Substitutions in a nanobody designed against RpoE

The target is RpoE (sigma24), a specialized sigma subunit of RNA polymerase from Spirochaetota. The binder is a 125-residue nanobody. All structures and binding outcomes here come from computation, not measurement.

Target sequence: MEFVEMIVTKEKELLKDYELIEAHKKGDSEALDILLTRYKNYIFNLSYRFMHNYEDAMDLTQDVLIRVYKAIDRYEERNYFKGWLYRIISNTAINMYSKAYRRESPYLEKLEIVDDKRYNTEKEYERIYLQEKIYNASTKLKGKQRDVFILRYYENYSYKEISDILNISSDSAKSNYSYALKKMKSLLEKERTLL

Starting design: QVQLVESGGGVVQTGDSLMLSCTVSGHISSHATFGWFRQTPRKQREFVAAIISRDDFPIYGNSVKGRFTVSRDNAKNMVYLRMNSLKPEDTAVYFCAVGRYFNFRISYPSYYDYWGQGTQVTVSS

Co-folded model of the target and the binder:
């Protein structure tokens, strides 16, 4: 009994995204769990890139799961699931970022205790500070420029993959990334000159 | 360190309603997922319902959807399962469970960290 059930579960894990969604709509209680587990790293990694904070990324991940549960019955085969899911992640992040903005600066409150004395070197402190400045600048990017920056700069997706996720041309992905980098450079240079 | 205690089980007749309660003690993550499972002899635990802490969002197994309601009272550390329109097929031991972190495999018992001892529900014809 358990061996047969294990084999059936392994076979379901080979199903394509749409096949799992169809099984879910027909009442297979495992199908959506398998689909969401397939994308767990995608969901959490993007959530972290949007929120730059572990606890907020966990909150965002949970909100994304809830939105998927509410919306999955309306999913259509013509949609690219990874792109459909990206829209849920990004839209949820925008809403949650507005709430998180009321918190104190996370830079000073995010200094962590680590096992190694080298964690507290002057070089490590400067790197953490730079990462915070890059994050803050990236939140000022808009629309597809921010999407392409996150996918390309942080997550290392190819322009072809970004094209598929965002439903834009590869040339548009390249152009948006170029403009995002230009904007980021301007924002970071402006911060250095302001007191 | 987390403990769960179910209560409210009993013997009822077909068509009756019953509410199960689960008292949760100990430290629970704000991202926890609470689940209800049931088991008959010689079968694996069947998923009944879950509630995602973030928004108290309920998820139901297909066999109970529309008849059962899961809810939570965070101030009292209680999780509830209201069972309406009970059928003989609902006869089982009902277990409350919690995953310390959110759980992508909500319907899988192995992804829950802590379990109660169970409470018997028997539905007479």
């Amino acid at each position: 009994m358990e061996f047969v059930e294990m084999i059936v579960t392994k076979e379901k894990e080979l199903l394509k995204d749409y096949e799992l969604i169809e099984a879910h709509k027909k009442g297979d209680s495992e199908a959506l769990d398998i689909l969401l587990t397939r994308y767990k790293n995608y969901i959490f990694n993007l959530s972290y890139r949007f929120m730059h904070n572990y606890e907020d990324a966990m909150d965002l991940t949970q909100d994304v799961l809830i939105r998927v549960y509410k919306a999955i019955d309306r999913y259509e085969e013509r949609n690219y699931f990874k792109g459909w899911l990206y829209r849920i992640i990004s839209n949820t992040a925008i809403n949650m970022y507005s709430k998180a903005y009321r918190r104190e600066s996370p830079y000073l409150e995010k200094l962590e205790i680590v096992d190694d004395k080298r964690y507290n070197t002057e070089k490590e402190y400067e790197r953490i500070y730079l990462q915070e400045k890059i994050y803050n600048a990236s939140t000022k990017l808009k629309g597809k420029q921010r999407d392409v920056f996150i996918l390309r700069y942080y997550e290392n997706y190819s322009y072809k993959e970004i094209s598929d996720i965002l439903n834009i041309s590869s040339d548009s992905a390249k152009s948006n990334y170029s403009y995002a980098l230009k904007k980021m450079k301007s924002l970071l240079e402006k911060e250095r000159t302001l007191l | 360190q987390v403990q769960l205690v179910e209560s409210g089980g009993g013997v009822v007749q077909t068509g009756d309603s019953l509410m199960l309660s689960c008292t949760v003690s100990g430290h629970i993550s704000s991202h926890a997922t609470f689940g209800w499972f049931r088991q008959t002899p010689r079968k694996q635990r069947e998923f009944v319902a879950a509630i995602i802490s973030r928004d108290d969002f309920p998820i139901y197994g297909n066999s109970v959807k529309g008849r059962f309601t899961v809810s939570r009272d965070n101030a009292k550390n209680m999780v509830y399962l209201r069972m309406n329109s009970l059928k003989p097929e609902d006869t089982a031991v009902y277990f409350c469970a919690v995953g310390r972190y959110f759980n992508f495999r909500i319907s899988y018992p192995s992804y829950y960290d802590y379990w109660g001892q169970g409470t018997q529900v028997t539905v007479s014809s």

Residues are numbered sequentially along each chain, not by an antibody scheme. The starting design sits on a mostly helical surface. In CDR1, H31 meets target M58, D59 and Q62. In CDR2, R54 forms salt bridges with target D59 and D63, while I52, D55, F57 and I59 lie along target I66, Y69 and K70. CDR3 places F102 and F104 around target T61, then runs past target D33 to bring Y108 against target T9 and E30. Each mutant is compared with the parent sequence, meaning the best design so far.

Mutant 1. Changing H to K at position 31, in CDR1, gives a binder predicted to associate less readily than the parent sequence. The histidine packs against target M58 and D59 and hydrogen-bonds to D59 and Q62. Lysine trades all this for a salt bridge with D59. Binder Y101 picks up M58, but R54 loses target Q62 and F104 loses target T37. A flexible charged chain seems a poor replacement for a ring here.

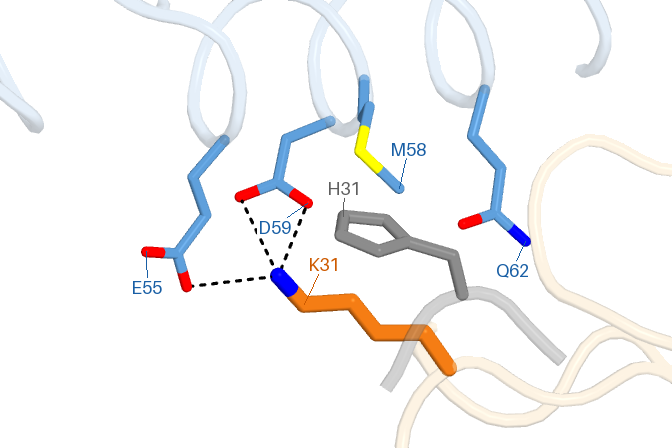
H to K at position 31 beside target M58, D59 and Q62, with the old side chain gray, the new one orange and target residues blue. Only one of the repeated predictions is pictured each time, with dashes for its possible hydrogen bonds; the text follows the consensus of the predictions, so the two can differ.

Mutant 2. Together, R to W at position 54, I to K at 59, F to Y at 104 and Y to N at 108 are a large predicted loss for binding. The model finds no reliable placement for the binder. The substitutions remove the charge facing target D59 and D63 and make the side chains at the other sites more polar. Any of them could be responsible.

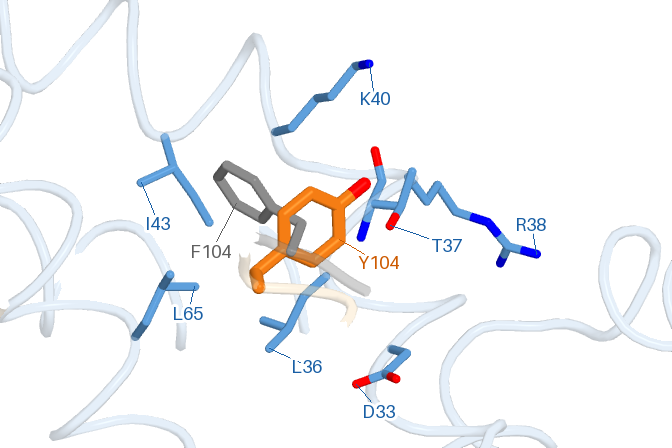
F to Y at position 104, laid onto the earlier design's pose, near target L36, T37, K40 and L65.

Mutant 3. Y to F at position 108, in CDR3, is expected to improve binding. Tyrosine rests on target T9 and E30; phenylalanine keeps both and adds D33 and I34. Without a hydroxyl to accommodate, the ring probably settles closer to the nonpolar I34. Elsewhere, framework Q44 gains contact with target E5, and binder I106 loses target Y69. This mutant becomes the parent sequence.

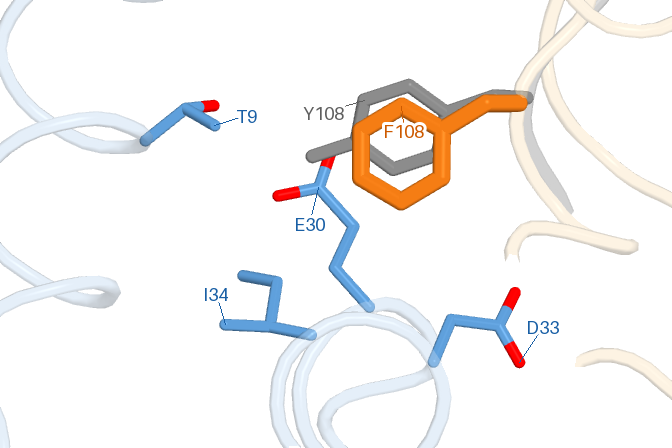
Y to F at position 108 among target T9, E30, D33 and I34.

Mutant 4. In this model, T to N at position 33, I to L at 52, R to S at 54 and F to Y at 104 appear to leave the binder much worse at binding. Position 33 stays peripheral, and L52 still meets target I66. The short, neutral S54 loses the salt bridges to target D59 and D63, while Y104 keeps target L36, K40 and L65 but gives up T37 and T61. These losses are the likeliest causes, though their shares cannot be separated.

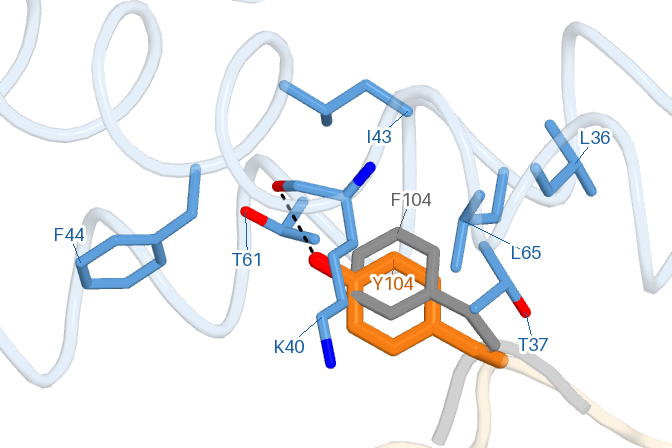
F to Y at position 104 with target L36, T37, K40, T61 and L65.

Mutant 5. Introducing R to P at position 54, Y to M at 101, I to V at 106 and F to R at 108 sharply lowers predicted affinity. No dependable complex emerges. Proline cannot pair with target D59 and D63, and arginine puts a charge where a ring lay against target I34. The other changes look milder, since Y101 only grazes the target and I106 bonds through its backbone, but none is isolated.

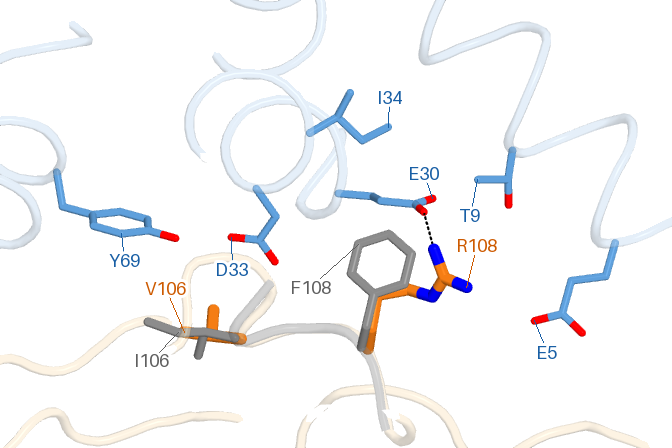
F to R at position 108 and I to V at 106, with target T9, E30, D33, I34 and Y69.

Mutant 6. With I to V at position 52, R to D at 54, F to H at 104 and R to W at 105, the binder is predicted to associate far less readily. Its position on the target becomes uncertain. Aspartate at 54 would face target D59 and D63, inviting repulsion, and histidine at 104 would bring polarity to target L36 and L65. Either is a plausible contributor.

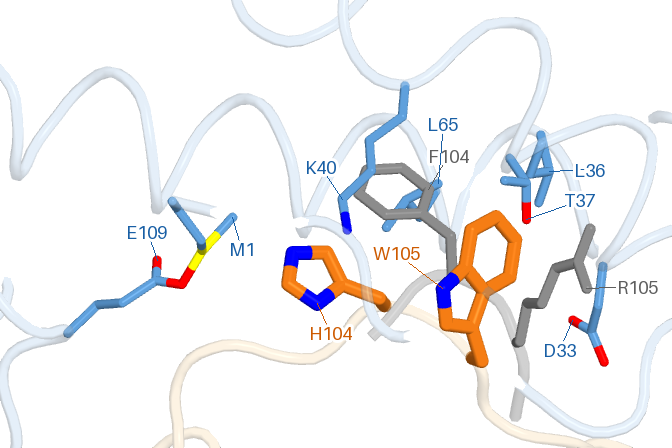
F to H at position 104 and R to W at 105, near target D33, L36, T37, K40 and L65.

Mutant 7. R to Y at position 54, in CDR2, is a predicted loss for binding. Tyrosine lies against the same target residues as arginine, D59, Q62 and D63, but forms no salt bridges. With the packing partners unchanged, the positive charge appears to be what matters. This also fits the earlier mutants that replaced R54.

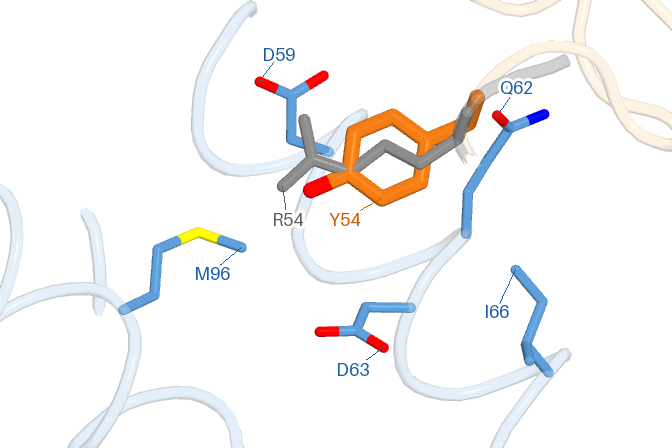
R to Y at position 54 beside target D59, Q62 and D63.

Mutant 8. F to K at position 57, in CDR2, is expected to weaken binding greatly. Phenylalanine covers target I66, Y69 and K70, whereas the lysine mutant has no trustworthy bound structure. Lysine probably fails to replace the ring's broad nonpolar face, and it may also be repelled by target K70.

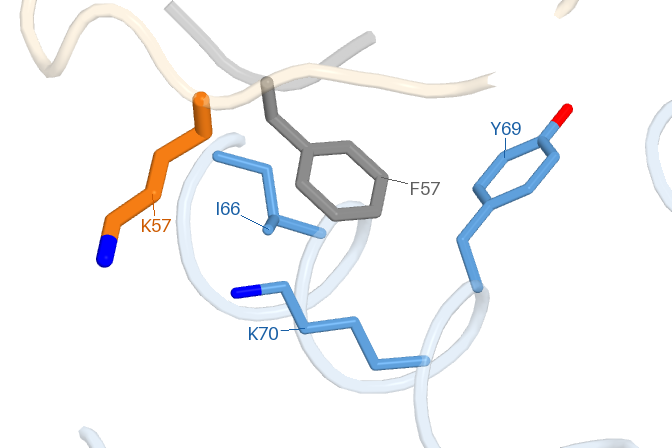
F to K at position 57 with target I66, Y69 and K70.

Mutant 9. In this model, F to L at position 108 appears to leave the binder worse at binding. Leucine only brushes target E30 and D33, losing the ring's contacts with T9 and I34. Being hydrophobic is apparently not enough: the site seems to need the reach of an aromatic ring, best supplied without tyrosine's hydroxyl.

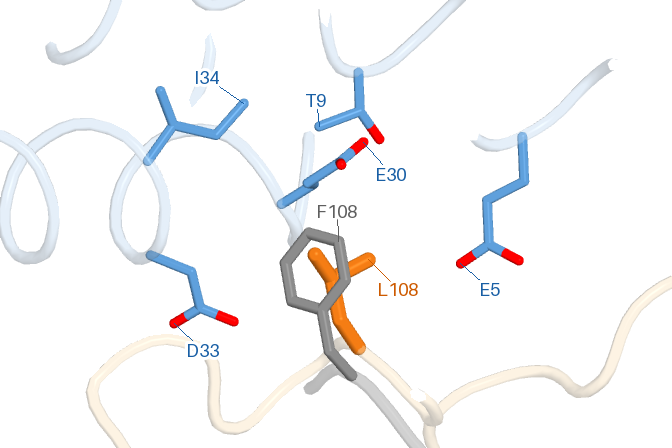
F to L at position 108 among target T9, E30, D33 and I34.

Mutant 10. Introducing S to N at position 30, I to R at 52, I to E at 59 and Y to S at 101 greatly lowers predicted affinity. The model cannot settle on a binding arrangement. S30 and Y101 are marginal contacts in the parent sequence, but I52 and I59 rest on target I66 and Y69. Placing charges on that nonpolar surface is a likely, unproven explanation.

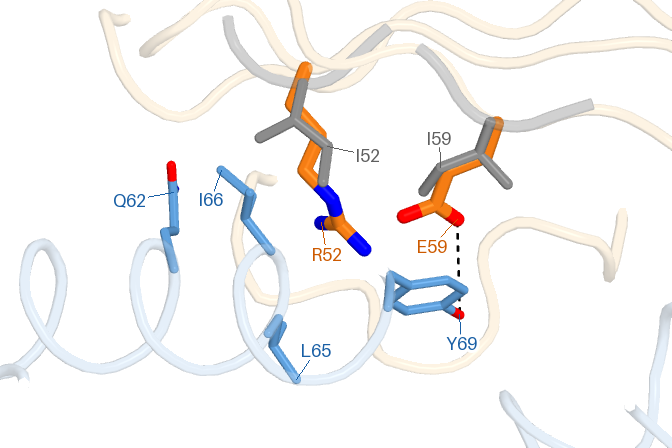
I to R at position 52 and I to E at 59, near target I66 and Y69.

Mutant 11. Changing R to S at position 105, in CDR3, gives a binder predicted to associate about as readily as the parent sequence. Serine keeps a hydrogen bond to target T37 but loses the packing there and the salt bridge with target E13. Unlike those at position 54, this salt bridge seems dispensable, perhaps because water competes well for the charges. The parent sequence keeps R105.

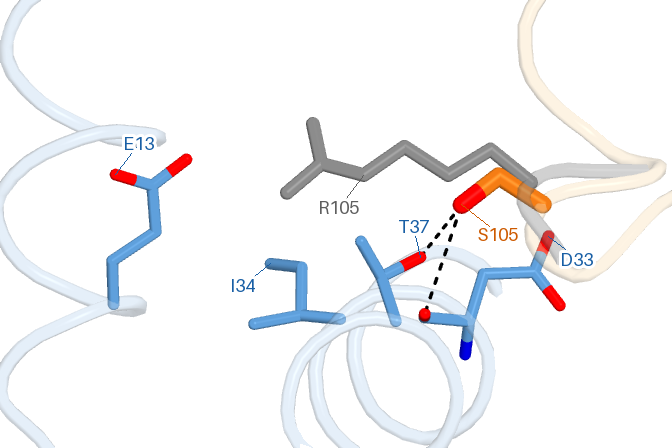
R to S at position 105 with target E13, D33, I34 and T37.

Mutant 12. Together, S to G at position 30, F to S at 102, F to M at 104 and S to R at 107 are a predicted loss for binding. Position 30 remains marginal. S102 gives up packing on target M58, T61 and Q62 for a backbone hydrogen bond to K40. M104 keeps target L36 and K40 and reaches I43, but loses T37, T61 and L65. R107 adds a salt bridge with target D33 and a hydrogen bond to Y69. The new polar contacts apparently do not repay the lost aromatic packing, although individual effects are unresolved.

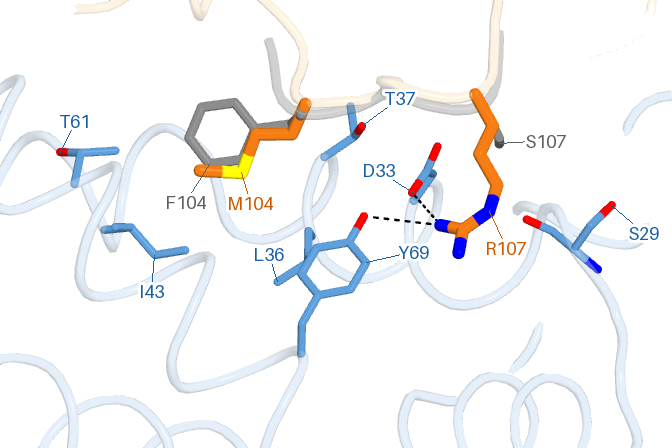
F to M at position 104 and S to R at 107, with target S29, D33, L36, I43, T61 and Y69.

Mutant 13. F to R at position 57 is expected to weaken binding severely. As with lysine, no credible complex is found. Arginine has a flat end that can stack on rings, yet it does not stand in for phenylalanine on target I66, Y69 and K70. Both results suggest that this patch prefers an uncharged, hydrophobic partner.

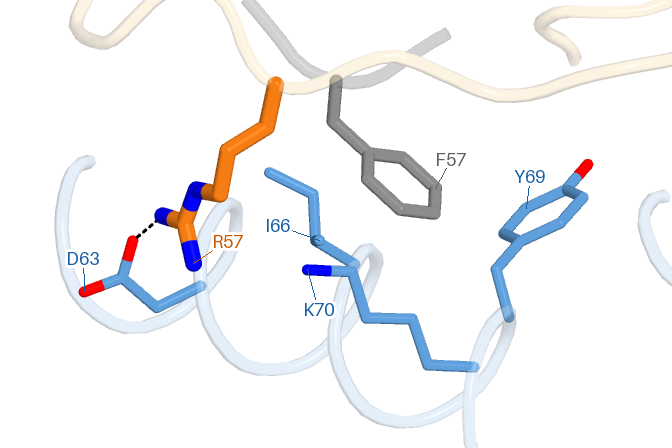
F to R at position 57 with target D63, I66, Y69 and K70.

Mutant 14. In this model, A to Q at position 32, F to V at 104, R to Y at 105 and I to Y at 106 appear to leave the binder far worse at binding. There is no reliable structure to inspect. Valine is probably too short to span target L36 to L65, and the new tyrosines could disturb the CDR3 backbone beside target D33. The cause remains open.

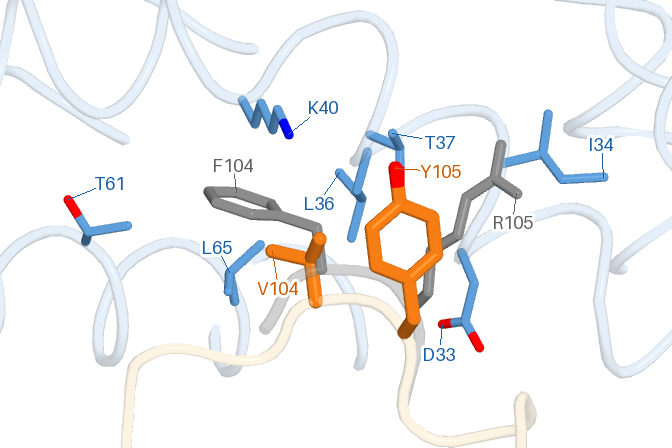
F to V at position 104 and R to Y at 105, near target L36, T37, K40, T61 and L65.

Mutant 15. Introducing S to R at position 30, H to Y at 31, D to Q at 55 and N to S at 103 raises predicted affinity. Where serine only skimmed target Q62, R30 forms a salt bridge with target D59. Y31 keeps a ring on target M58, as lysine could not, though it drops histidine's contacts with D59 and Q62. Q55 stays on target I66 and adds a hydrogen bond to D63, removing a negative charge near that aspartate. S103 makes no lasting contact. Binder F102 gains target L65, while R105 loses its hydrogen bond to T37. Better charge matching is a plausible explanation, but no single substitution can take the credit. All are carried forward.

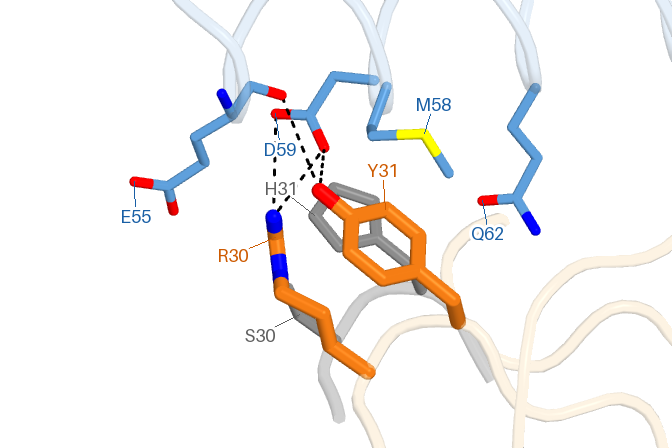
H to Y at position 31 and S to R at 30, with target E55, M58, D59 and Q62.

Mutant 15 is the best design overall, carrying R30, Y31, Q55, S103 and F108. It is predicted to bind far better than the starting design, and its interface is modelled with confidence.

Final design: QVQLVESGGGVVQTGDSLMLSCTVSGHISRYATFGWFRQTPRKQREFVAAIISRQDFPIYGNSVKGRFTVSRDNAKNMVYLRMNSLKPEDTAVYFCAVGRYFSFRISFPSYYDYWGQGTQVTVSS

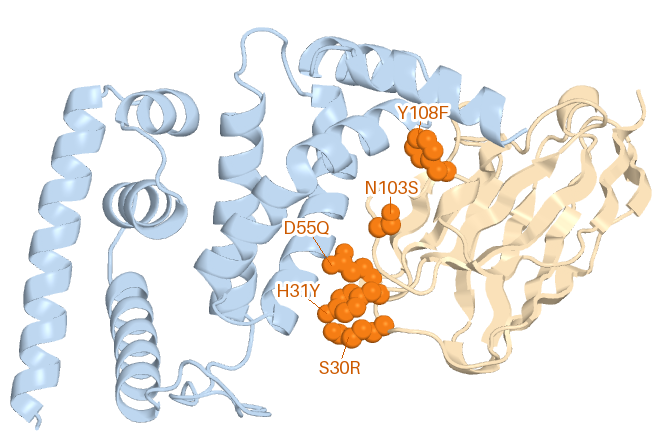
The whole final complex, with the target pale blue, the binder pale orange and side chains that differ from the start as orange spheres.

For this target, the predictions favor aromatic packing combined with well-placed positive charge. Single substitutions support arginine at binder position 54, facing target D59 and D63; phenylalanine at 57, on target I66, Y69 and K70; and phenylalanine at 108, reaching target T9 and I34. Less direct evidence favors phenylalanines at 102 and 104 around target T61 and L65, a ring at 31 on target M58, nonpolar side chains at 52 and 59, and R30 and Q55 beside target D59 and D63. Binder I106 and S107 hold hydrogen bonds to target D33, while position 105 tolerates serine. The predictions argue against lysine at 31, losing the charge at 54, positive charge at 57, and leucine or tyrosine in place of F108. A new salt bridge should not be assumed to make up for a lost ring.